The target was a bacterial polymerase nucleotidyl transferase domain-containing protein.

Target sequence: MIMLIEKNKTHLEELCKKYHVQKLELFGSAVTNNFDPANSDLDFLVQFQPLNQGELFAFYFDFLNDLRSLFGLKIDLITLESVNNPHLKIAIAPQRKTLYAA

Starting nanobody, numbered sequentially: QVQLQESGGGLVQPGGSLRLSCSASGSISNIEATGWYRQALGKQRELVANIFSDGRTYYIDSVKGRFTISRDNAKNMVYLQMNSLKPEDTAVYFCNAMKRKSPYLSSFEQYWGQGTQVTVSS

Folding the sequences together gives this model.
């Protein structure tokens, strides 16, 4: 799991800069040793730098598509706005790994 | 799944008006935004306007004051009224919907219509 991220670290950082990402974290099975490349999603938590509301969704989907292309895996991309949801905070709080911070 | 169907494209002279319509059907719960993108020949697709589930709207600067997005929830329709059309508005216009994957996640899928050609030429 970590080798896939490290192999692509430079490209990942370029994507984060391109789409004005403030912080990108990995969570879920990729950080809990339960990851199965054939069946697991890569789960990312993203915070964007301040953007216009319309720009946010455009950058979200373009970033998501570029992440899919970079890793060749199913990608689940969650914005930090949903982290204020108590149910989501409980689900992702145990383990997260920061991959990029602006 | 969400199905989107556009209509209302065509050929119009500069200064003219067109109204695009987008019909949404299928599993349309949890739609966060519906809107319009356009792609001119040789250019990347660009956002034009969005209307969000709470009624807020967004427009790119080049269309502000000329285009108006609106929604009829009873008919599951979204409209783009395009006034004062310019040759630079010539493009294929696509309806787009952004659906939340679940009530607990800010994680989204998007759906596209087939596109409708708008041509502004004298």
């Amino acid at each position: 799991m970590i080798m896939l991220i490290e192999k692509n670290k430079t490209h990942l950082e370029e994507l984060c800069k391109k789409y004005h990402v403030q912080k990108l974290e990995l969570f879920g099975s990729a950080v809990t040793n339960n990851f199965d490349p054939a069946n697991s999603d890569l789960d990312f938590l993203v915070q964007f730098q301040p953007l216009n509301q319309g720009e946010l969704f455009a950058f979200y989907f373009d970033f998501l598509n570029d992440l899919r292309s970079l890793f060749g895996l199913k990608i689940d991309l969650i914005t930090l706005e949903s982290v204020n949801n108590p149910h989501l905070k409980i689900a992702i709080a145990p383990q997260r790994k920061t991959l990029y911070a602006a | 799944q969400v199905q989107l169907q556009e209509s209302g494209g065509g050929l119009v002279q500069p200064g003219g008006s067109l109204r695009l319509s987008c019909s949404a059907s299928g599993s349309i719960s949890n739609i966060e935004a519906t809107g319009w993108y356009r792609q001119a020949l040789g250019k990347q697709r660009e956002l034009v306007a969005n209307i969000f589930s709470d009624g807020r709207t967004y427009y790119i600067d080049s269309v502000k004051g000329r285009f108006t997005i609106s929604r009829d929830n009873a008919k599951n329709m979204v409209y783009l009224q395009m006034n004062s059309l310019k040759p630079e508005d010539t493009a294929v216009y696509f309806c787009n919907a952004m659906k939340r994957k679940s009530p607990y996640l800010s994680s989204f899928e998007q759906y596209w219509g087939q596109g409708t050609q708008v041509t502004v030429s004298s």

Every structure and binding effect described here was predicted by computation, not measured.

## Variant 1: positions 52 and 106

The binder received leucine in place of Phe52 (CDR2) and glycine in place of Ser106 (CDR3), which was predicted to be neutral. Leucine still met target Phe57 and added Gln53. Glycine gave up packing on target Thr79 and Ser82 but kept the backbone hydrogen bond to Thr79, which needs no side chain. The starting design remained the incumbent, displaced only if a variant outperformed it.

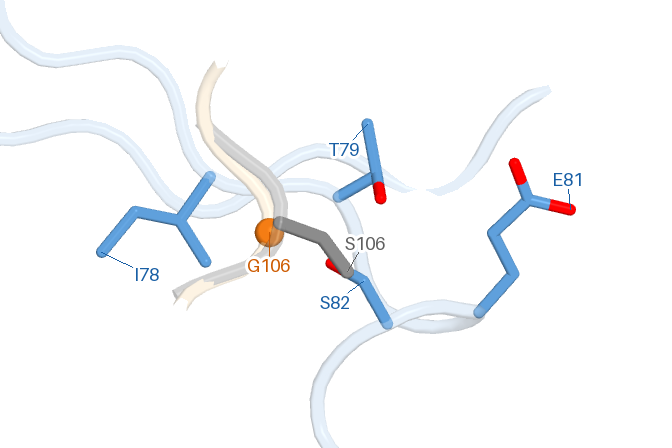
Glycine in place of Ser106 near target Thr79 and Ser82, with the old side chain gray, the new residue orange and the target blue. Each close-up shows one of several predicted models, with close polar atoms joined by dashes; the text follows the consensus of the predictions, so the two can differ.

## Variant 2: positions 101 and 109

Glycine in place of Lys101 and tryptophan in place of Glu109, both in CDR3, gave a predicted loss. Glycine could not replace the lysine's salt bridge to target Asp76, whereas Glu109 had only grazed target Phe61. Without a reliable pose, the cause remained uncertain.

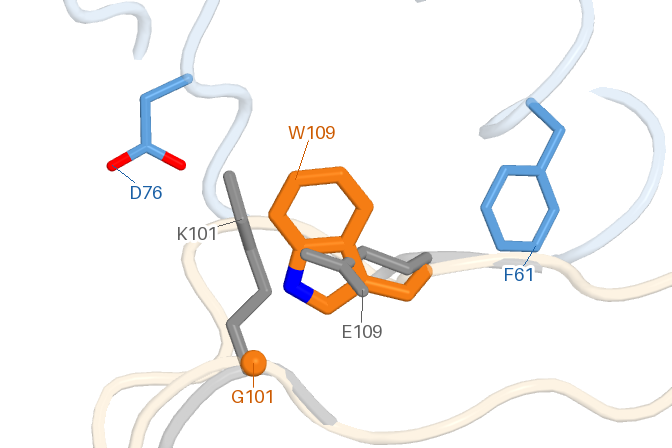
Tryptophan at 109 and glycine at 101 near target Phe61 and Asp76, overlaid on the earlier design's pose.

## Variant 3: positions 106 and 108

Predicted binding was reduced by valine in place of Ser106 and methionine in place of Phe108. The CDR3 phenylalanine had rested against target Phe57, Tyr60 and Phe61. Removing a ring from this aromatic patch may have been costly, but the variant could not be placed with confidence.

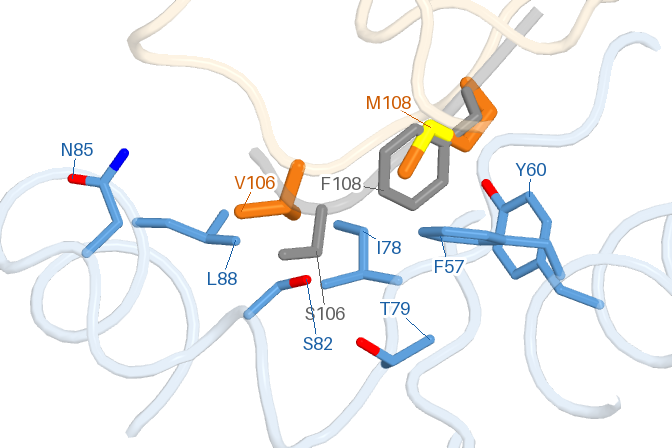
Valine at 106 and methionine at 108, with target Phe57, Tyr60 and Thr79.

## Variant 4: positions 101 and 104

Leucine in place of Lys101, with phenylalanine in place of Tyr104, was expected to hurt. The charge that had paired with target Asp76 was again removed, as was the hydroxyl of the CDR3 ring lying against target His87. No dependable pose showed which mattered.

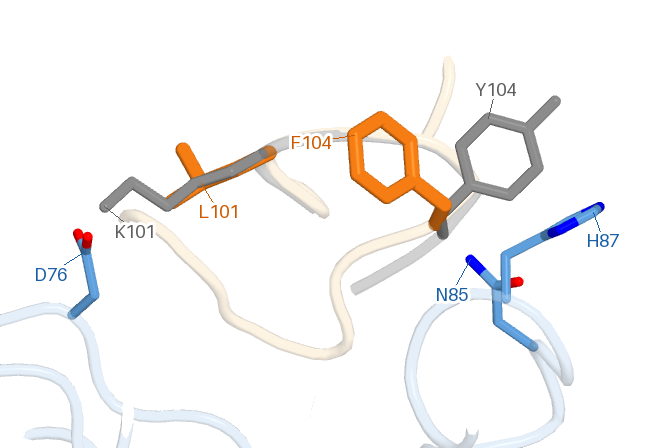
Leucine at 101 and phenylalanine at 104, with target Asp76 and His87.

## Variant 5: positions 106 and 108

With phenylalanine in place of Ser106 and tyrosine in place of Phe108, predicted binding was essentially unchanged. Tyrosine reproduced the contacts with target Phe57, Tyr60 and Phe61, while Phe106 retained the backbone pairing with target Thr79. Both changes appeared tolerated, though neither was kept.

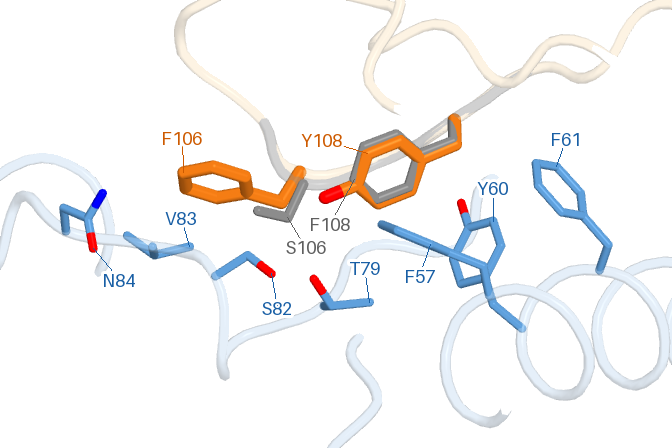
Phenylalanine at 106 and tyrosine at 108, with target Phe57, Tyr60, Phe61 and Thr79.

## Variant 6: positions 58 and 107

Leucine in place of Tyr58 (CDR2) and phenylalanine in place of Ser107 (CDR3) were predicted to be deleterious. Tyrosine had covered target Gly54, and serine had hydrogen-bonded to target Asp76, which a phenyl ring cannot do. The new pose was too uncertain to interpret.

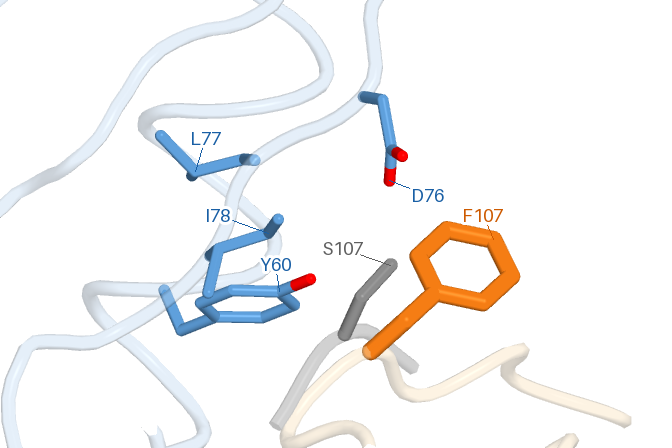
Phenylalanine at 107 near target Asp76 and Ile78, overlaid on the earlier design's pose.

## Variant 7: positions 106 and 107

Asparagine in place of Ser106 and isoleucine in place of Ser107 produced a predicted gain. Asparagine preserved the backbone pairing with target Thr79 and added a side-chain hydrogen bond to that residue's backbone. Isoleucine exchanged the hydrogen bond to target Asp76 for packing against Asp76 and Ile78. Either change might have seated CDR3 better along this target strand, and the variant became the incumbent.

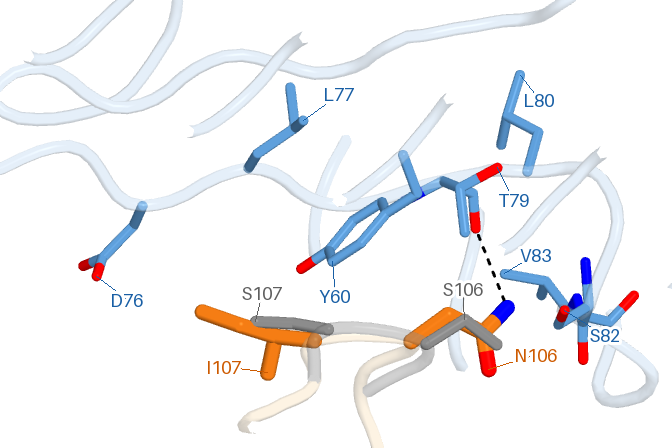
Asparagine at 106 and isoleucine at 107, with target Asp76, Thr79 and Val83.

## Variant 8: positions 52 and 56

In CDR2, valine in place of Phe52 and serine in place of Arg56 were expected to help. Valine left target Gly54 but stayed against Gln53 and Phe57, and serine packed on target Gln53 where arginine had hydrogen-bonded. Binder Leu47 and Tyr58 now reached target Ala58, and binder Asp54 met target Gln53. The smaller side chains perhaps let this helix settle closer. Both were carried forward.

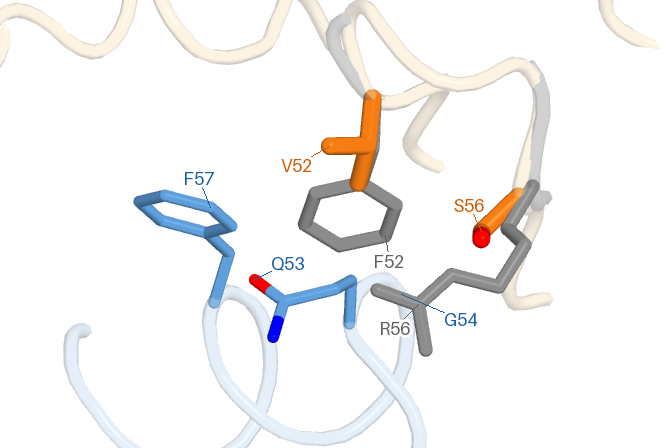
Valine at 52 and serine at 56 near target Gln53, Gly54 and Phe57, with the old binder overlaid on the new pose.

## Variant 9: positions 33 and 98

Predicted binding was improved by glycine in place of Ala33 (CDR1) and phenylalanine in place of Met98 (CDR3). Binder positions 32 and 33 lost contact with target Phe57, while Phe98 took over the methionine's packing on target Phe57 and Phe61. A ring plausibly suited these aromatic partners, and glycine may have made room for it. This variant became the incumbent.

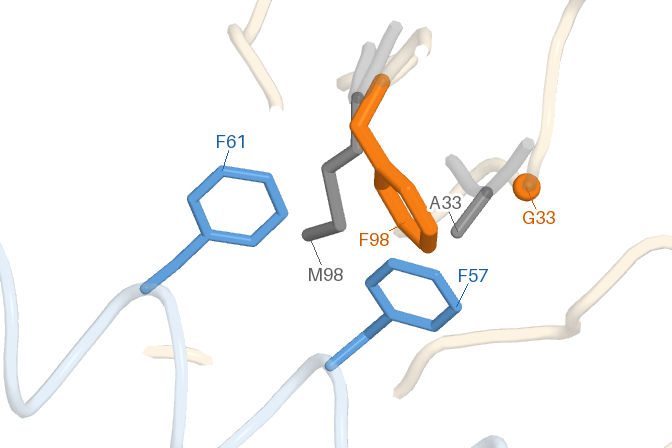
Phenylalanine at 98 and glycine at 33, with target Phe57 and Phe61.

## Variant 10: positions 58 and 110

Asparagine in place of Tyr58 and arginine in place of Gln110 (CDR3) brought a large predicted loss. Arginine, like glutamine, lay against target Phe61. Asparagine retained target Gly54 and Glu55 but no longer reached Ala58 or Phe59, and binder Leu47 also left target Ala58. Reduced coverage of the helix was a plausible cause.

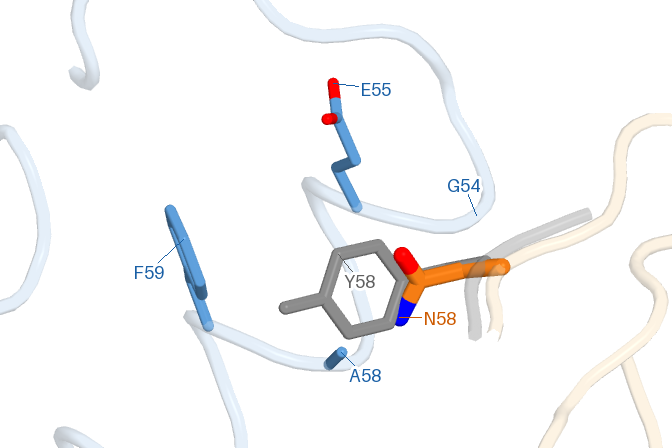
Asparagine at 58, with target Gly54, Glu55, Ala58 and Phe59.

## Variant 11: positions 54 and 108

Glycine in place of Asp54 (CDR2) and lysine in place of Phe108 were predicted to be strongly deleterious. Glycine lost the contact with target Gln53. Lysine kept the same three aromatic partners, but put a flexible, charged chain on a largely nonpolar surface, probably a poor match.

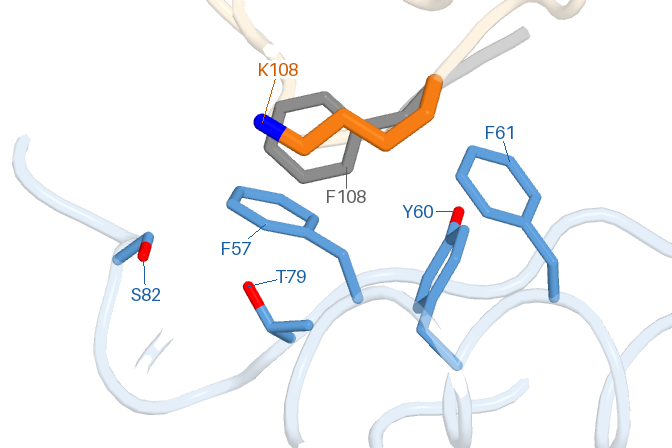
Lysine at 108, with target Phe57, Tyr60 and Phe61.

## Variant 12: positions 54 and 57

Glutamate in place of Asp54 and serine in place of Thr57, both in CDR2, left predicted binding about level. Contact with target Gln53 faded at position 54, position 57 stayed marginal, and binder Tyr58 lost target Phe59. These contacts therefore seemed dispensable, although the incumbent stood.

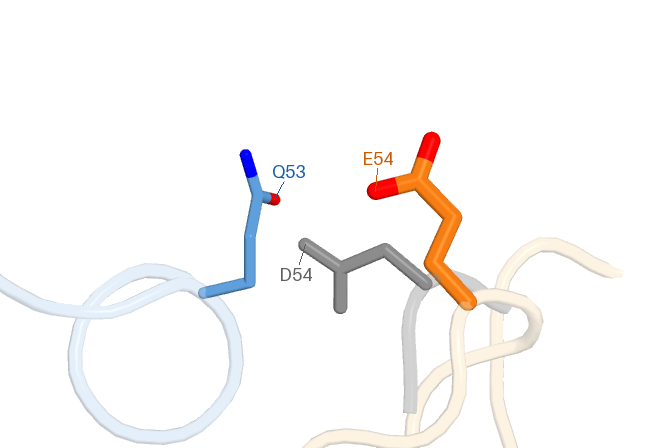
Glutamate at 54 beside target Gln53.

## Variant 13: positions 106 and 108

Serine in place of Asn106 and isoleucine in place of Phe108 were expected to hurt considerably. Serine still hydrogen-bonded to target Thr79, but the backbone-to-backbone pairing vanished. Isoleucine touched the aromatic patch without the backbone hydrogen bond to target Tyr60, and binder Leu105 left target Ile78 and Leu88. Together these suggested a loosened CDR3.

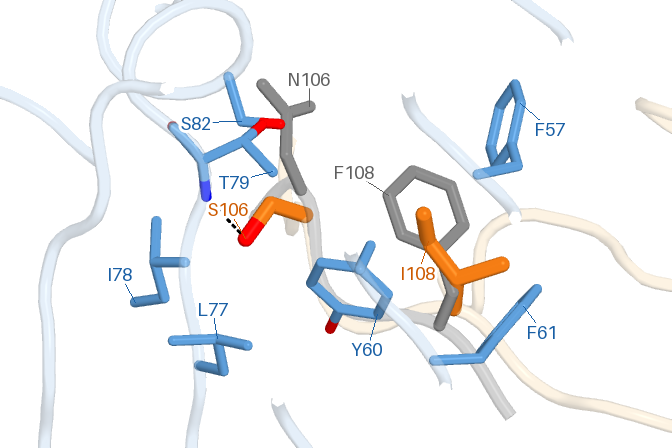
Serine at 106 and isoleucine at 108, with target Phe57, Tyr60, Phe61 and Thr79.

## Variant 14: positions 54 and 98

A large predicted loss followed methionine in place of Asp54 and leucine in place of Phe98. Methionine did not hold target Gln53, but weakening that contact had been tolerated before. Leucine still touched target Phe57 and Phe61, so the contacts explained little; the missing ring was one possibility.

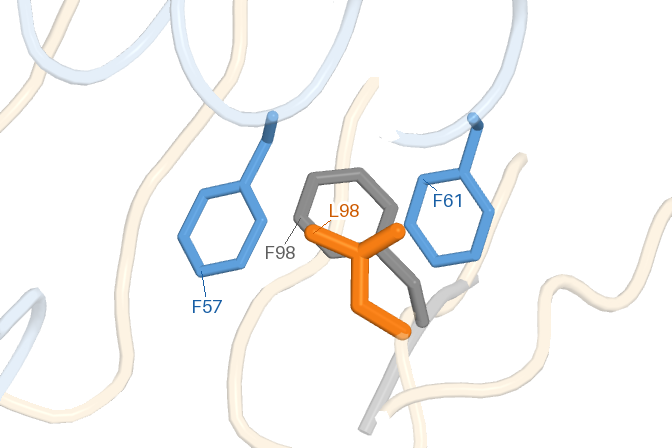
Leucine at 98, with target Phe57 and Phe61.

## Variant 15: positions 107 and 108

With phenylalanine in place of Ile107 and methionine in place of Phe108, predicted binding was sharply reduced. Both kept their packing partners, yet the backbone hydrogen bonds from binder 108 to target Tyr60 and from binder Asn106 to target Thr79 disappeared. Either the added bulk or the lost ring may have displaced the loop.

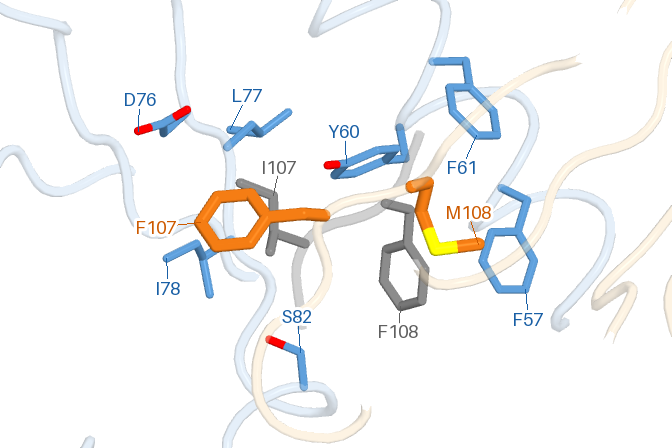
Phenylalanine at 107 and methionine at 108, with target Tyr60, Phe61, Asp76 and Ile78.

## Variant 16: positions 56 and 106

Arginine in place of Ser56 and proline in place of Asn106 gave a large predicted loss. Proline kept a backbone bond to target Thr79 and gained packing on Ile78 and Leu88, but lacked asparagine's side-chain bond, and binder Ile107 left target Asp76. Arginine packed on target Gln53 without regaining its hydrogen bond. Neither change could be singled out.

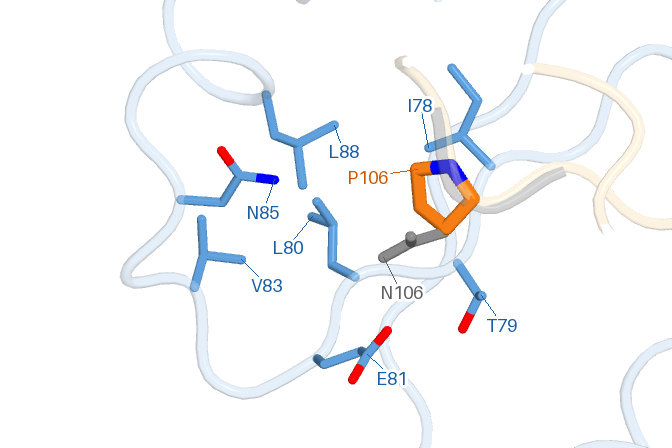
Proline at 106, with target Ile78, Thr79 and Leu88.

## Variant 17: positions 98 and 108

Tyrosine in place of Phe98 and proline in place of Phe108 were predicted to be severely deleterious. Both phenylalanines had engaged target Phe57 and Phe61. Proline removed a ring and constrained the backbone, while tyrosine added a polar hydroxyl, but no credible pose emerged to test either explanation.

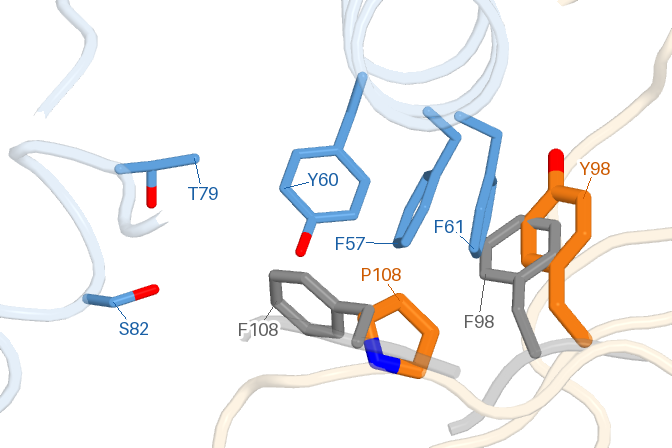
Tyrosine at 98 and proline at 108, with target Phe57, Tyr60 and Phe61.

## Variant 18: positions 50 and 98

Leucine in place of Asn50 (CDR2) and leucine in place of Phe98 greatly reduced predicted binding. Leu50 packed on target Phe57 but could not make asparagine's hydrogen bond to the backbone of target Gly54. Leu98 again kept its partners without a ring. A regained salt bridge from binder Lys101 to target Asp76 evidently did not compensate.

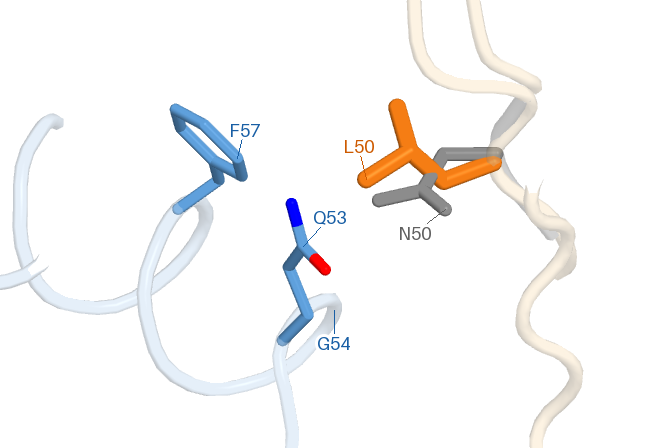
Leucine at 50 near target Gly54 and Phe57, with the old binder overlaid on the new pose.

## Variant 19: positions 58 and 104

Aspartate in place of Tyr58 and aspartate in place of Tyr104 were expected to hurt badly. Position 104 was peripheral before and after. Asp58 lost target Ala58 and Phe59 and sat close to target Glu55, probably adding charge repulsion to poorer packing.

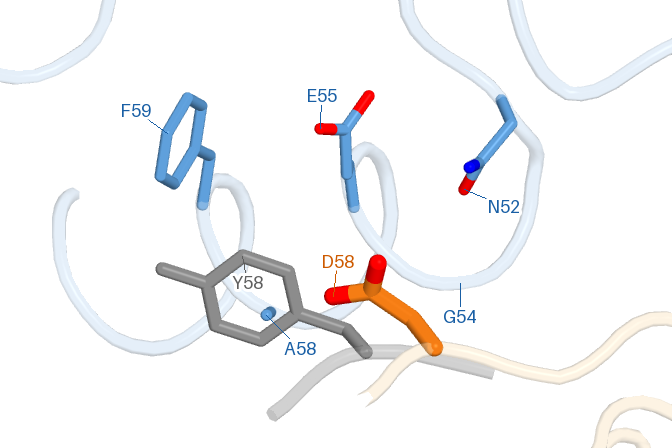
Aspartate at 58, with target Gly54, Glu55, Ala58 and Phe59.

## What the predictions favored

The best design was variant 9, which carried Gly33, Val52, Ser56, Phe98, Asn106 and Ile107. It had a confidently modelled interface and a large predicted gain over the start.

Final sequence: QVQLQESGGGLVQPGGSLRLSCSASGSISNIEGTGWYRQALGKQRELVANIVSDGSTYYIDSVKGRFTISRDNAKNMVYLQMNSLKPEDTAVYFCNAFKRKSPYLNIFEQYWGQGTQVTVSS

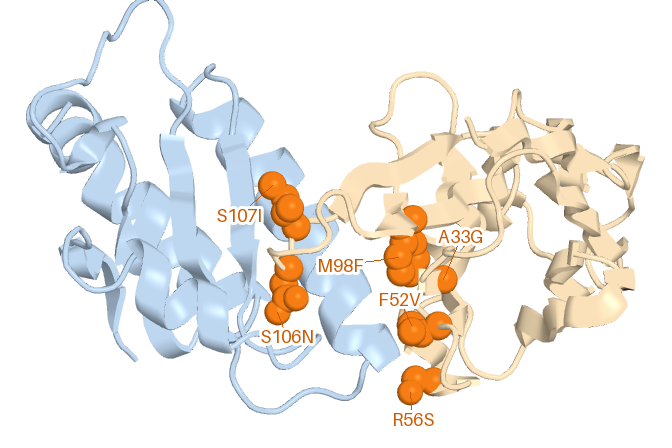
The final complex, with the target pale blue, the binder pale orange and side chains that differ from the start as orange spheres.

Because the changes came in pairs, individual preferences were inferred. Against target Phe57, Tyr60 and Phe61, the predictions favored phenylalanine at binder 98 and an aromatic ring at 108. Along the target strand from Asp76 to Thr79, they favored hydrogen-bonding asparagine at binder 106, with its backbone pairing intact, and isoleucine at 107. Against the target helix starting at Gln53, they favored small side chains at binder 52 and 56, hydrogen-bonding asparagine at 50 and the broad ring of Tyr58.

The choices to avoid, on these predictions, were non-aromatic residues at binder 108, leucine at 98, phenylalanine at 107 and shorter side chains at 58, including an acidic one beside target Glu55.